# Side-chain swaps in an antibody Fv designed against a DUF5085 family protein

Target, a DUF5085 family protein from *Macrococcus canis*: MPEIDMILLPDCAKIELELEKDTWLSDFYEINNFFIDREYYQTGPVVFTKEFLSLDADKYIVYVPLNKEIQDIPELKLQYEELLHVLPTVSTKCLDEDDFEAAYESIREFCKESDLIITNNNFYHVMLDYPGGVLFEIHAQVEAGDSFE

Starting Fv, heavy (HC) and light (LC) variable domains: VH: DVQLQESGPSLVKPSQTLSLTCSVTGDPFTNEYWSWIRKFPGNRLEYMGFVIYDIFTFYNPSLKSRISITRDTSKNQYYLDLNSVTTEDTATYYCANDLFEYWGQGTLVTVSA VL: DIVLTQSPATLSVTPGNSVSLSCRASQSVSRNLHWYQQKSHESPRLLIKYATRLASGIPSRFSGSGSGTDFTLSINSVETEDFGMYFCQQLKKLLMTFGGGTKLEIK

In silico complex, binder last:
């Protein structure tokens, strides 16, 4: 059930990637190895946005929260983001990628019923670890609709 | 830089409404919401809630429907109303910005008959 | 609600010695934990943000560590101006909560 929420993560590496639709999750695990090898450690959930690129690939913006500041690496399309702060959001949870479209629709219905405007249709996906796998928390950034005036 | 100042009565009778004002000066650049926090005798801090714009609110469930936080956009002021107060609402009340880097000086409100 | 448990409740220290204060969360708060100092009759003063980042204007003898559920505030070579109350705060959920505090007092 959708609810009002936020995203707050300090010291993120922001990485622009083009990933294949059938390997993107394993590619995310490879990103973590890159950081560990350089003595950077993930301190919170990975967050990503996904845009259509082609039938075989999508464009991702991936935020990896780290233990410390990282220098920009333009060759890898990696930028330091001091704070990922998105408030307010409407969020809901789902268990896997097959459920993303239903989660998006649920958020849109909640926003419509609540007179909220989605300000960016490129939703954030928060990857939460739990026993048995990964849970996705989907966020849409919102603002108040016209009727609140 | 940003400065916050709480104002309002220092003494309120039980069953009345406690009303406080937070005045903000020094241009709040990217800060979109402002919070109220209170400190009870015995050093317990309690987050009360926030308002974004003048319509998005979040309230501590322990305060139920007694609390209202509002904004006057023309005066750059934020208001706390706490209804039906009891002696248990005696506390020092603070306002703070969204990242808690700036706090007001605090105002002690005593609820007493 | 996320409960923050601070220990010890009171810590007596001779100036010049180093101390560590503990804050433990009932569930993971990632790095979303702030530390505050509050002296008598003053507002809280932000010391450490996001578990490890020194806030602006805070002396480097203060440091923070931890993520997840276990957090530590360290003060290297305590000075007489450092005694007072210390609080942790989680910002993981919209219902933000504070620890019960540690009183740092002169021995």
């Amino acid at each position: 059930m959708p609810e009002i929420d936020m995203i707050l993560l300090p010291d993120c590496a922001k990485i622009e990637l083009e990933l294949e639709k059938d390997t993107w999750l394993s590619d995310f695990y490879e990103i973590n190895n890159f950081f560990i090898d350089r003595e950077y450690y993930q301190t919170g959930p990975v967050v990503f946005t996904k845009e259509f690129l082609s039938l075989d690939a999508d464009k991702y913006i991936v935020y990896v929260p780290l233990n410390k500041e990282i220098q920009d690496i333009p060759e890898l399309k990696l930028q330091y983001e001091e704070l990922l702060h998105v408030l307010p959001t409407v969020s809901t949870k789902c268990l896997d990628e097959d459920d993303f479209e239903a989660a998006y629709e649920s958020i849109r219905e909640f926003c419509k019923e609540s007179d909220l405007i989605i300000t960016n249709n490129n939703f954030y996906h928060v990857m939460l670890d739990y026993p048995g796998g990964v849970l996705f928390e989907i966020h849409a950034q919102v603002e108040a609709g016209d009727s609140f005036e | 830089d940003v400065q916050l100042q709480e104002s309002g009565p220092s003494l309120v009778k039980p069953s009345q409404t406690l009303s406080l004002t937070c005045s903000v000066t020094g241009d709040p650049f990217t800060n979109e919401y402002w919070s109220w926090i209170r400190k009870f005798p015995g050093n317990r801090l309690e987050y009360m809630g926030f308002v974004i714009y003048d319509i998005f609110t979040f309230y501590n469930p322990s305060l139920k429907s007694r609390i209202s936080i509002t904004r006057d956009t023309s005066k750059n002021q934020y208001y706390l109303d706490l209804n039906s107060v009891t002696t248990e609402d005696t506390a020092t009340y603070y306002c703070a910005n969204d990242l808690f880097e700036y706090w007001g000086q605090g105002t002690l409100v005593t609820v007493s008959a | 609600d996320i409960v923050l448990t601070q220990s010890p409740a009171t810590l007596s220290v001779t100036p010049g010695n180093s101390v560590s204060l503990s804050c433990r969360a009932s569930q993971s708060v990632s790095r979303n934990l702030h530390w505050y100092q509050q002296k008598s009759h003053e507002s809280p003063r932000l010391l450490i943000k996001y578990a490890t980042r020194l806030a602006s204007g805070i002396p480097s003898r203060f440091s923070g560590s931890g993520s997840g559920t276990d957090f530590t505030l360290s003060i290297n070579s305590v000075e007489t101006e450092d005694f007072g109350m210390y609080f942790c705060q989680q910002l993981k959920k919209l219902l933000m909560t504070f620890g019960g505090g540690t009183k740092l007092e002169i021995k």

Numbering is sequential along each chain. Binder residues carry HC or LC, and all others belong to the target.

The site was largely made of strands bearing hydrophobic side chains, with acidic residues nearby. The light chain covered Ile4, Met6, Leu8, Pro10 and Leu83 and formed salt bridges with Asp11 and Glu82. The heavy chain also met Ile4 and Leu83, along with Leu87, Pro88, Leu116 and Ala144.

Each variant was built from and compared with the baseline, the best design up to that point. All structures and effects on binding were computed, and none was tested experimentally.

## 1. HC Leu99Ser

HC Leu99Ser came out behind the starting design in the prediction. The CDR-H3 leucine had rested against Leu83, whereas serine made no lasting contact. Losing this hydrophobic pairing probably outweighed a new hydrogen bond from LC Arg53 to the Glu82 backbone.

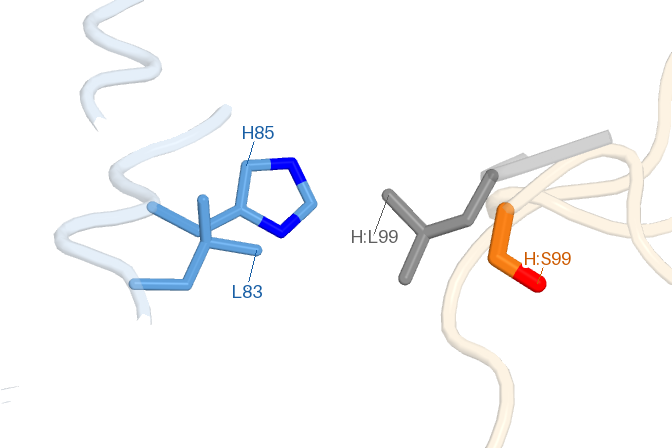
HC Leu99Ser is shown beside Leu83 and His85, with the old side chain gray, the new one orange and target residues blue. The close-ups each come from a single predicted structure, whose polar contacts are dashed; the text follows the consensus of the predictions, so the two can differ.

## 2. LC Lys92Arg

LC Lys92Arg came out far ahead in the prediction and became the baseline. In CDR-L3, lysine had only grazed Met6, while arginine also brushed Pro45 and Leu128. LC Arg53 gained a hydrogen bond to the Glu82 backbone. The broad guanidinium group may have suited this surface, but such light contacts did not explain so large a gain.

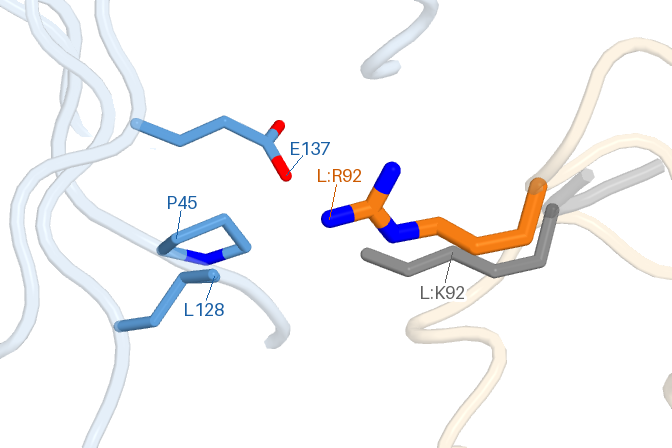
LC Lys92Arg is shown with Pro45, Leu128 and Glu137.

## 3. LC Asn32Leu

With LC Asn32Leu, the design fell behind in the prediction. The CDR-L1 asparagine had hydrogen-bonded to the Leu8 backbone. Leucine lay against Leu8 and Pro10 but had no polar group to supply that bond, a plausible cost. Also lost were the LC Tyr50 contact with Leu8, the LC Arg53 bond to the Glu82 backbone and a salt bridge between LC Lys93 and Glu137.

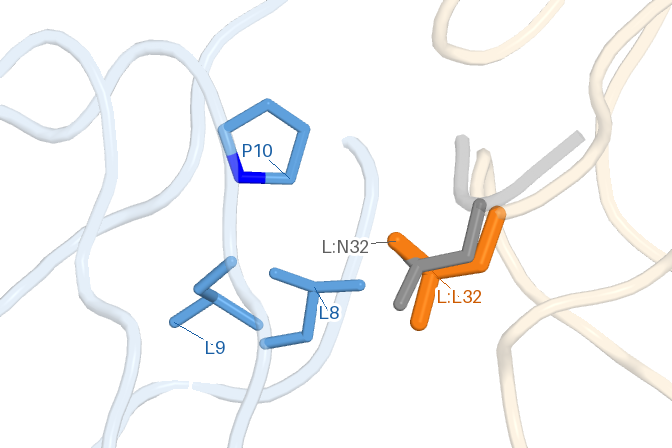
LC Asn32Leu appears beside Leu8, Leu9 and Pro10.

## 4. HC Phe56Ile + LC Asn32Leu + LC Arg92Asp

HC Phe56Ile + LC Asn32Leu + LC Arg92Asp finished about level in the prediction and was not kept. In CDR-H2, isoleucine retained Ile4, Pro88 and Leu116 and exchanged Val142 for Glu143, while HC Tyr53 reached Ala144. LC Leu32 again traded the backbone bond for nonpolar contact, and LC Asp92 had no steady partner. Since LC Asn32Leu alone had trailed, the other swaps together apparently compensated.

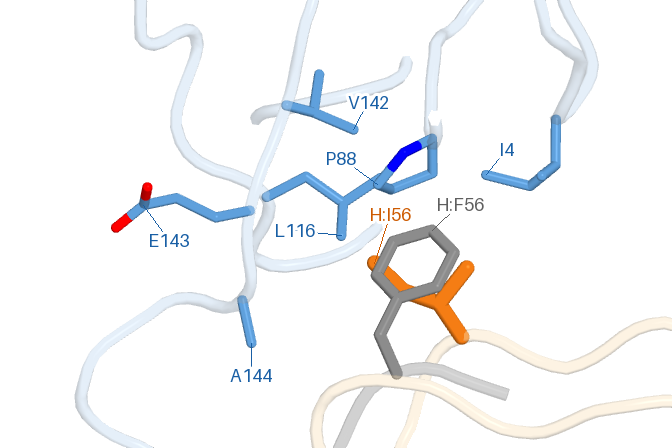
HC Phe56Ile is shown among Ile4, Pro88, Leu116, Val142, Glu143 and Ala144.

## 5. LC Leu94Phe

The prediction put LC Leu94Phe far behind. Both side chains met Ile4, Asp5 and Met6, but LC Leu91 lost Leu8 and LC Lys93 lost its salt bridge with Glu137. The larger ring found no new partners and may have displaced its CDR-L3 neighbors.

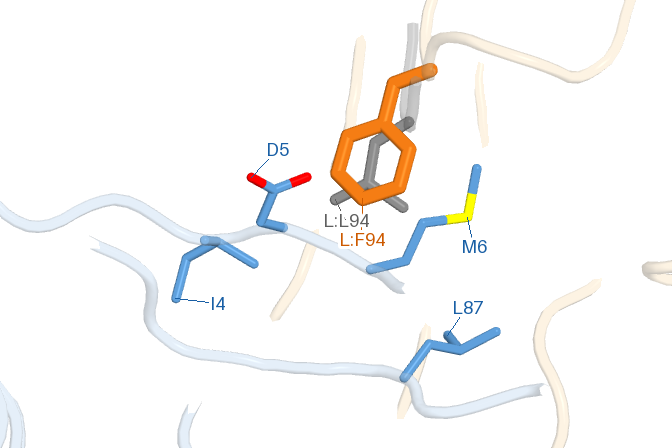
LC Leu94Phe is drawn with Ile4, Asp5, Met6 and Leu87.

## 6. HC Phe50Val + LC Arg31Phe + LC Tyr50Leu

HC Phe50Val + LC Arg31Phe + LC Tyr50Leu came out far behind in the prediction. In CDR-L1, LC Arg31 had contacted Pro10 and Thr43, paired with Asp11 and hydrogen-bonded to the Leu66 backbone. Phenylalanine merely lay against Thr43 and Gly44. LC Leu50 gave up Leu83, and HC Val50 lost a faint contact with Leu87.

Other contacts shifted too, including a new salt bridge from LC Arg92 to Glu137. Removing the polar bonds of LC Arg31 was a likely cost, although that swap was not isolated.

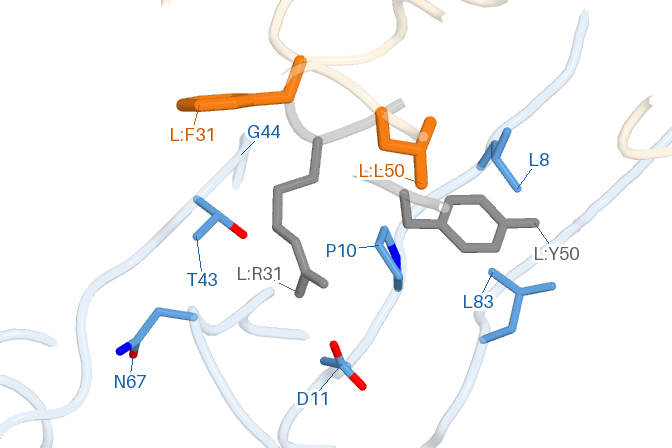
LC Arg31Phe and LC Tyr50Leu are shown near Leu8, Pro10, Asp11, Thr43, Gly44 and Leu83.

## 7. LC Ser30Tyr

LC Ser30Tyr moved ahead in the prediction and was carried forward. The small CDR-L1 serine had only skimmed Leu9, Thr43, Gly44 and Pro45, whereas tyrosine settled against Leu9, Gly44 and Pro45. Glycine and proline offer good surfaces for an aromatic ring, and covering them probably outweighed the loss of the salt bridge between LC Lys93 and Glu137.

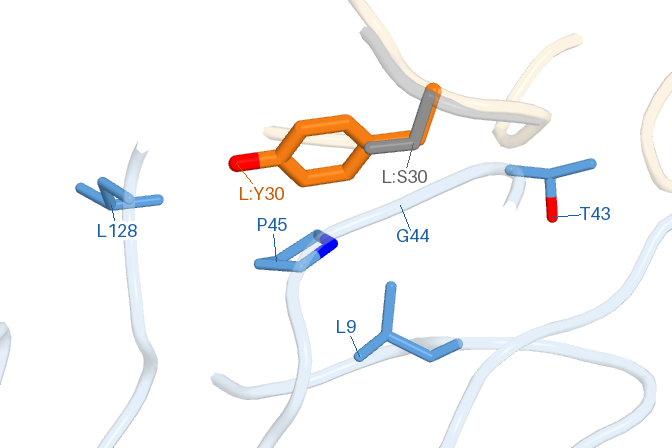
LC Ser30Tyr appears with Leu9, Thr43, Gly44, Pro45 and Leu128.

## 8. HC Ile55Gly + HC Phe56Ile + LC Arg53Lys

HC Ile55Gly + HC Phe56Ile + LC Arg53Lys came out ahead in the prediction, and all three swaps entered the baseline. HC Ile55 had covered Ala144 and Phe148, while glycine only grazed Phe148. HC Ile56 took over both, kept Pro88 and Leu116, added Glu143 and released Ile4. HC Asp54 gained contact with Ala144 and a hydrogen bond to its backbone.

In CDR-L2, LC Lys53 kept the Asp11 salt bridge but lost the links to Glu82. Glycine may have let CDR-H2 settle differently, though no single swap could be credited.

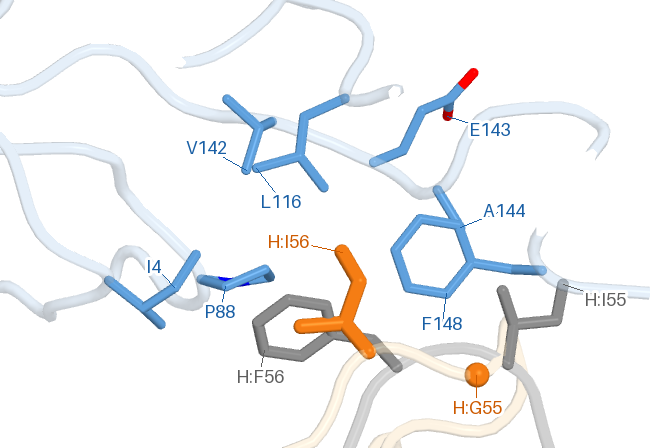
HC Ile55Gly and HC Phe56Ile are drawn with Ile4, Pro88, Leu116, Glu143, Ala144 and Phe148.

## 9. HC Ile56Leu

HC Ile56Leu left the prediction essentially unchanged, so isoleucine stayed. Leucine held Pro88 and Leu116 but not Glu143, Ala144 or Phe148, suggesting that those additional contacts contributed little.

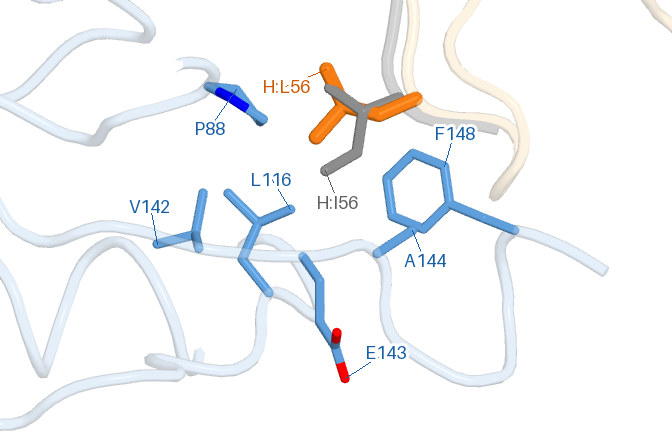
HC Ile56Leu is shown among Pro88, Leu116, Glu143, Ala144 and Phe148.

## 10. HC Ile52Thr + HC Ile56Val + LC Ala55Glu

The variant HC Ile52Thr + HC Ile56Val + LC Ala55Glu roughly tied in the prediction and was set aside. Threonine preserved the CDR-H2 contact with Pro88, valine kept only Pro88 and Ala144, and LC position 55 stayed out of steady contact. HC Phe50 gained Leu87 and HC Leu99 gained Leu83, while HC Asp54 approached the like-charged Glu143. These gains and losses may have canceled.

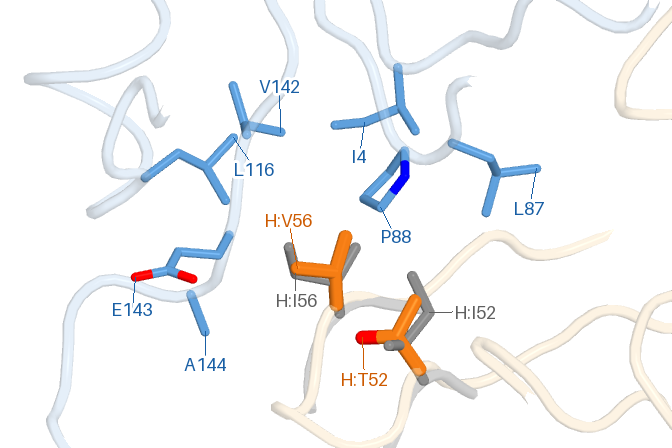
HC Ile52Thr and HC Ile56Val appear near Leu87, Pro88, Leu116, Glu143 and Ala144.

## 11. LC Tyr50Val

LC Tyr50Val came out about even in the prediction, leaving the baseline in place. The CDR-L2 tyrosine had spanned Leu8, Pro10 and Leu83, but valine reached only Pro10. Other residues possibly compensated: LC Asn32 leaned on Leu8, and LC Lys53 gained a hydrogen bond to Tyr80 and a salt bridge with Glu82.

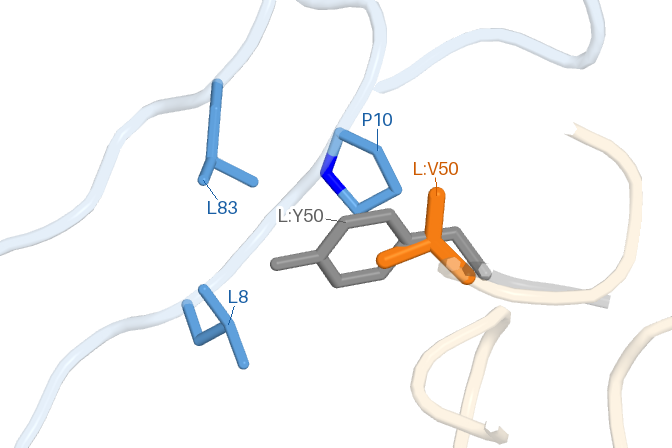
LC Tyr50Val is shown beside Leu8, Pro10 and Leu83.

## 12. HC Ile56Arg + LC Leu91Ile + LC Lys93Arg

HC Ile56Arg + LC Leu91Ile + LC Lys93Arg dropped far behind in the prediction. HC Arg56 retained Leu116 and Ala144 but lost Pro88, Glu143 and Phe148. LC Ile91 still met Leu8. LC Lys93 had sat near the target's own Lys93, and its replacement lightly touched Asp5, Met6 and Glu137. Placing a charge on the largely hydrophobic patch around Leu116 was a plausible cause, but the CDR-L3 swaps could also have contributed.

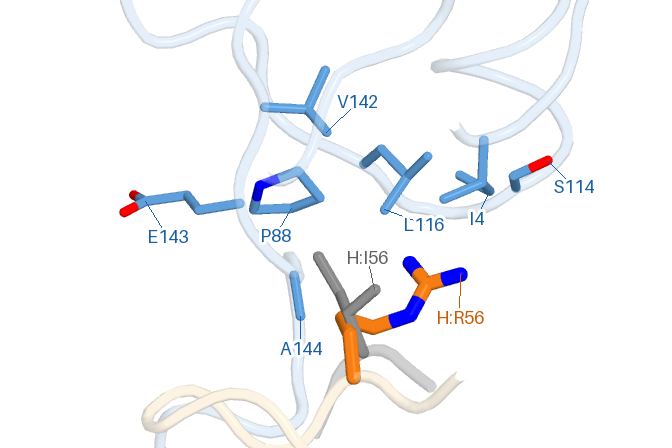
HC Ile56Arg is drawn with Pro88, Ser114, Leu116, Glu143 and Ala144.

## 13. LC Tyr50Leu

The prediction placed LC Tyr50Leu on a par with the baseline, which was retained. Like valine, leucine contacted only Pro10, and LC Asn32 again closed on Leu8. The ring thus seemed dispensable. This pointed to the other swaps for the loss in variant 6, although the baseline had since changed.

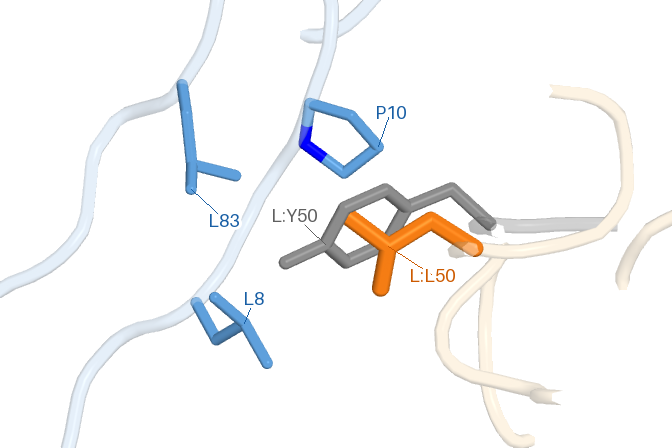
LC Tyr50Leu appears with Leu8, Pro10 and Leu83.

## 14. LC Asn32Phe

LC Asn32Phe came out far behind in the prediction. The ring lay across Leu8, Leu9 and Pro10, but the hydrogen bond to the Leu8 backbone disappeared and LC Tyr30 lost Leu9. Added bulk probably compounded the missing bond by crowding CDR-L1.

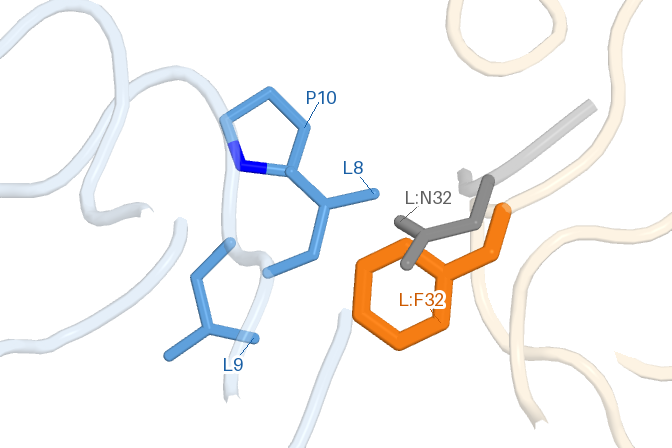
LC Asn32Phe is shown beside Leu8, Leu9 and Pro10.

## 15. HC Leu99Val + LC Asn32Phe + LC Leu94Gly

With HC Leu99Val + LC Asn32Phe + LC Leu94Gly, the design ended far behind in the prediction. The complex could not be modeled reliably, so its new contacts were unknown. In the baseline, HC Leu99 had grazed Leu83 and His85, LC Asn32 had bonded to Leu8, and LC Leu94 had covered Ile4, Asp5 and Met6. LC Asn32Phe had been costly alone, and removing the LC Leu94 side chain may have added to the damage.

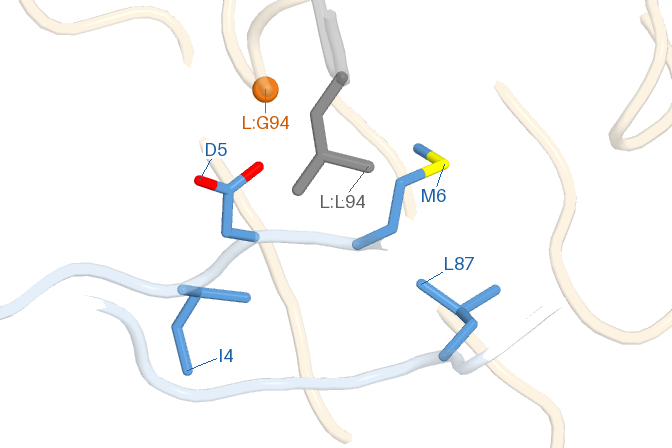
The site of LC Leu94Gly is shown with Ile4, Asp5, Met6 and Leu87.

## 16. HC Tyr33Ala + HC Ile52Val + LC Asn32Leu

HC Tyr33Ala + HC Ile52Val + LC Asn32Leu held about level in the prediction and was not adopted. In CDR-H1, alanine barely reached Leu87, where tyrosine had rested, but HC Phe50 picked up that contact. HC Val52 kept Pro88. LC Leu32 exchanged the backbone bond for nonpolar contact with Leu8, and LC Tyr30 lost Leu9. The contacts did not explain why LC Leu32 was tolerated here.

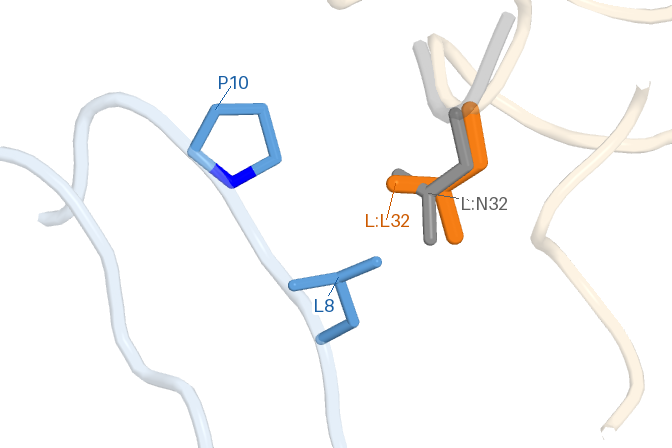
LC Asn32Leu is drawn with Leu8 and Pro10.

## The final design and what the target favors

The best design was variant 8: VH: DVQLQESGPSLVKPSQTLSLTCSVTGDPFTNEYWSWIRKFPGNRLEYMGFVIYDGITFYNPSLKSRISITRDTSKNQYYLDLNSVTTEDTATYYCANDLFEYWGQGTLVTVSA VL: DIVLTQSPATLSVTPGNSVSLSCRASQSVYRNLHWYQQKSHESPRLLIKYATKLASGIPSRFSGSGSGTDFTLSINSVETEDFGMYFCQQLRKLLMTFGGGTKLEIK

It carried HC Ile55Gly + HC Phe56Ile + LC Ser30Tyr + LC Arg53Lys + LC Lys92Arg and came out far ahead of the start in the prediction, with a confidently modeled interface.

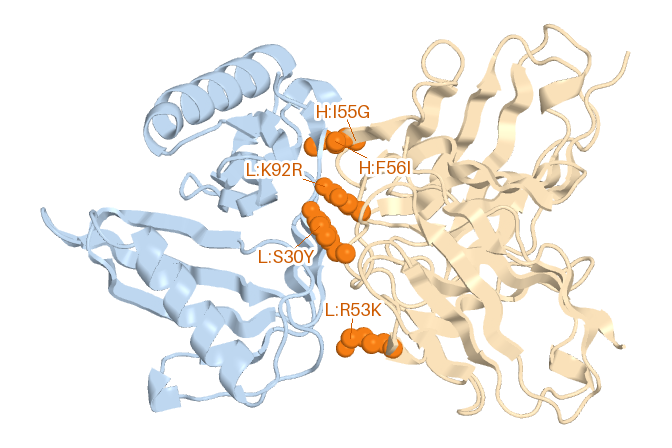
The final complex is shown with the target pale blue, the binder pale orange and side chains that differ from the start as orange spheres.

In the light chain, the predictions favored an aromatic ring, LC Tyr30, over Leu9, Gly44 and Pro45. They also favored arginine over lysine at LC 92, though the reason was unclear and aspartate was tolerated in one combination. The likely polar anchors were LC Asn32 at the Leu8 backbone and the positive LC Arg31 and LC Lys53 at Asp11. Leucine suited LC 94 against Ile4 and Met6, while LC 50 accepted smaller hydrophobic residues that still reached Pro10.

In the heavy chain, the predictions favored a hydrophobic residue at HC 56 against Pro88 and its surroundings, with latitude in shape, and leucine over serine at HC 99 near Leu83. They argued against phenylalanine at LC 32 or LC 94 and, less consistently, leucine at LC 32. On evidence from combined swaps only, they also discouraged removing LC Arg31 or placing arginine at HC 56.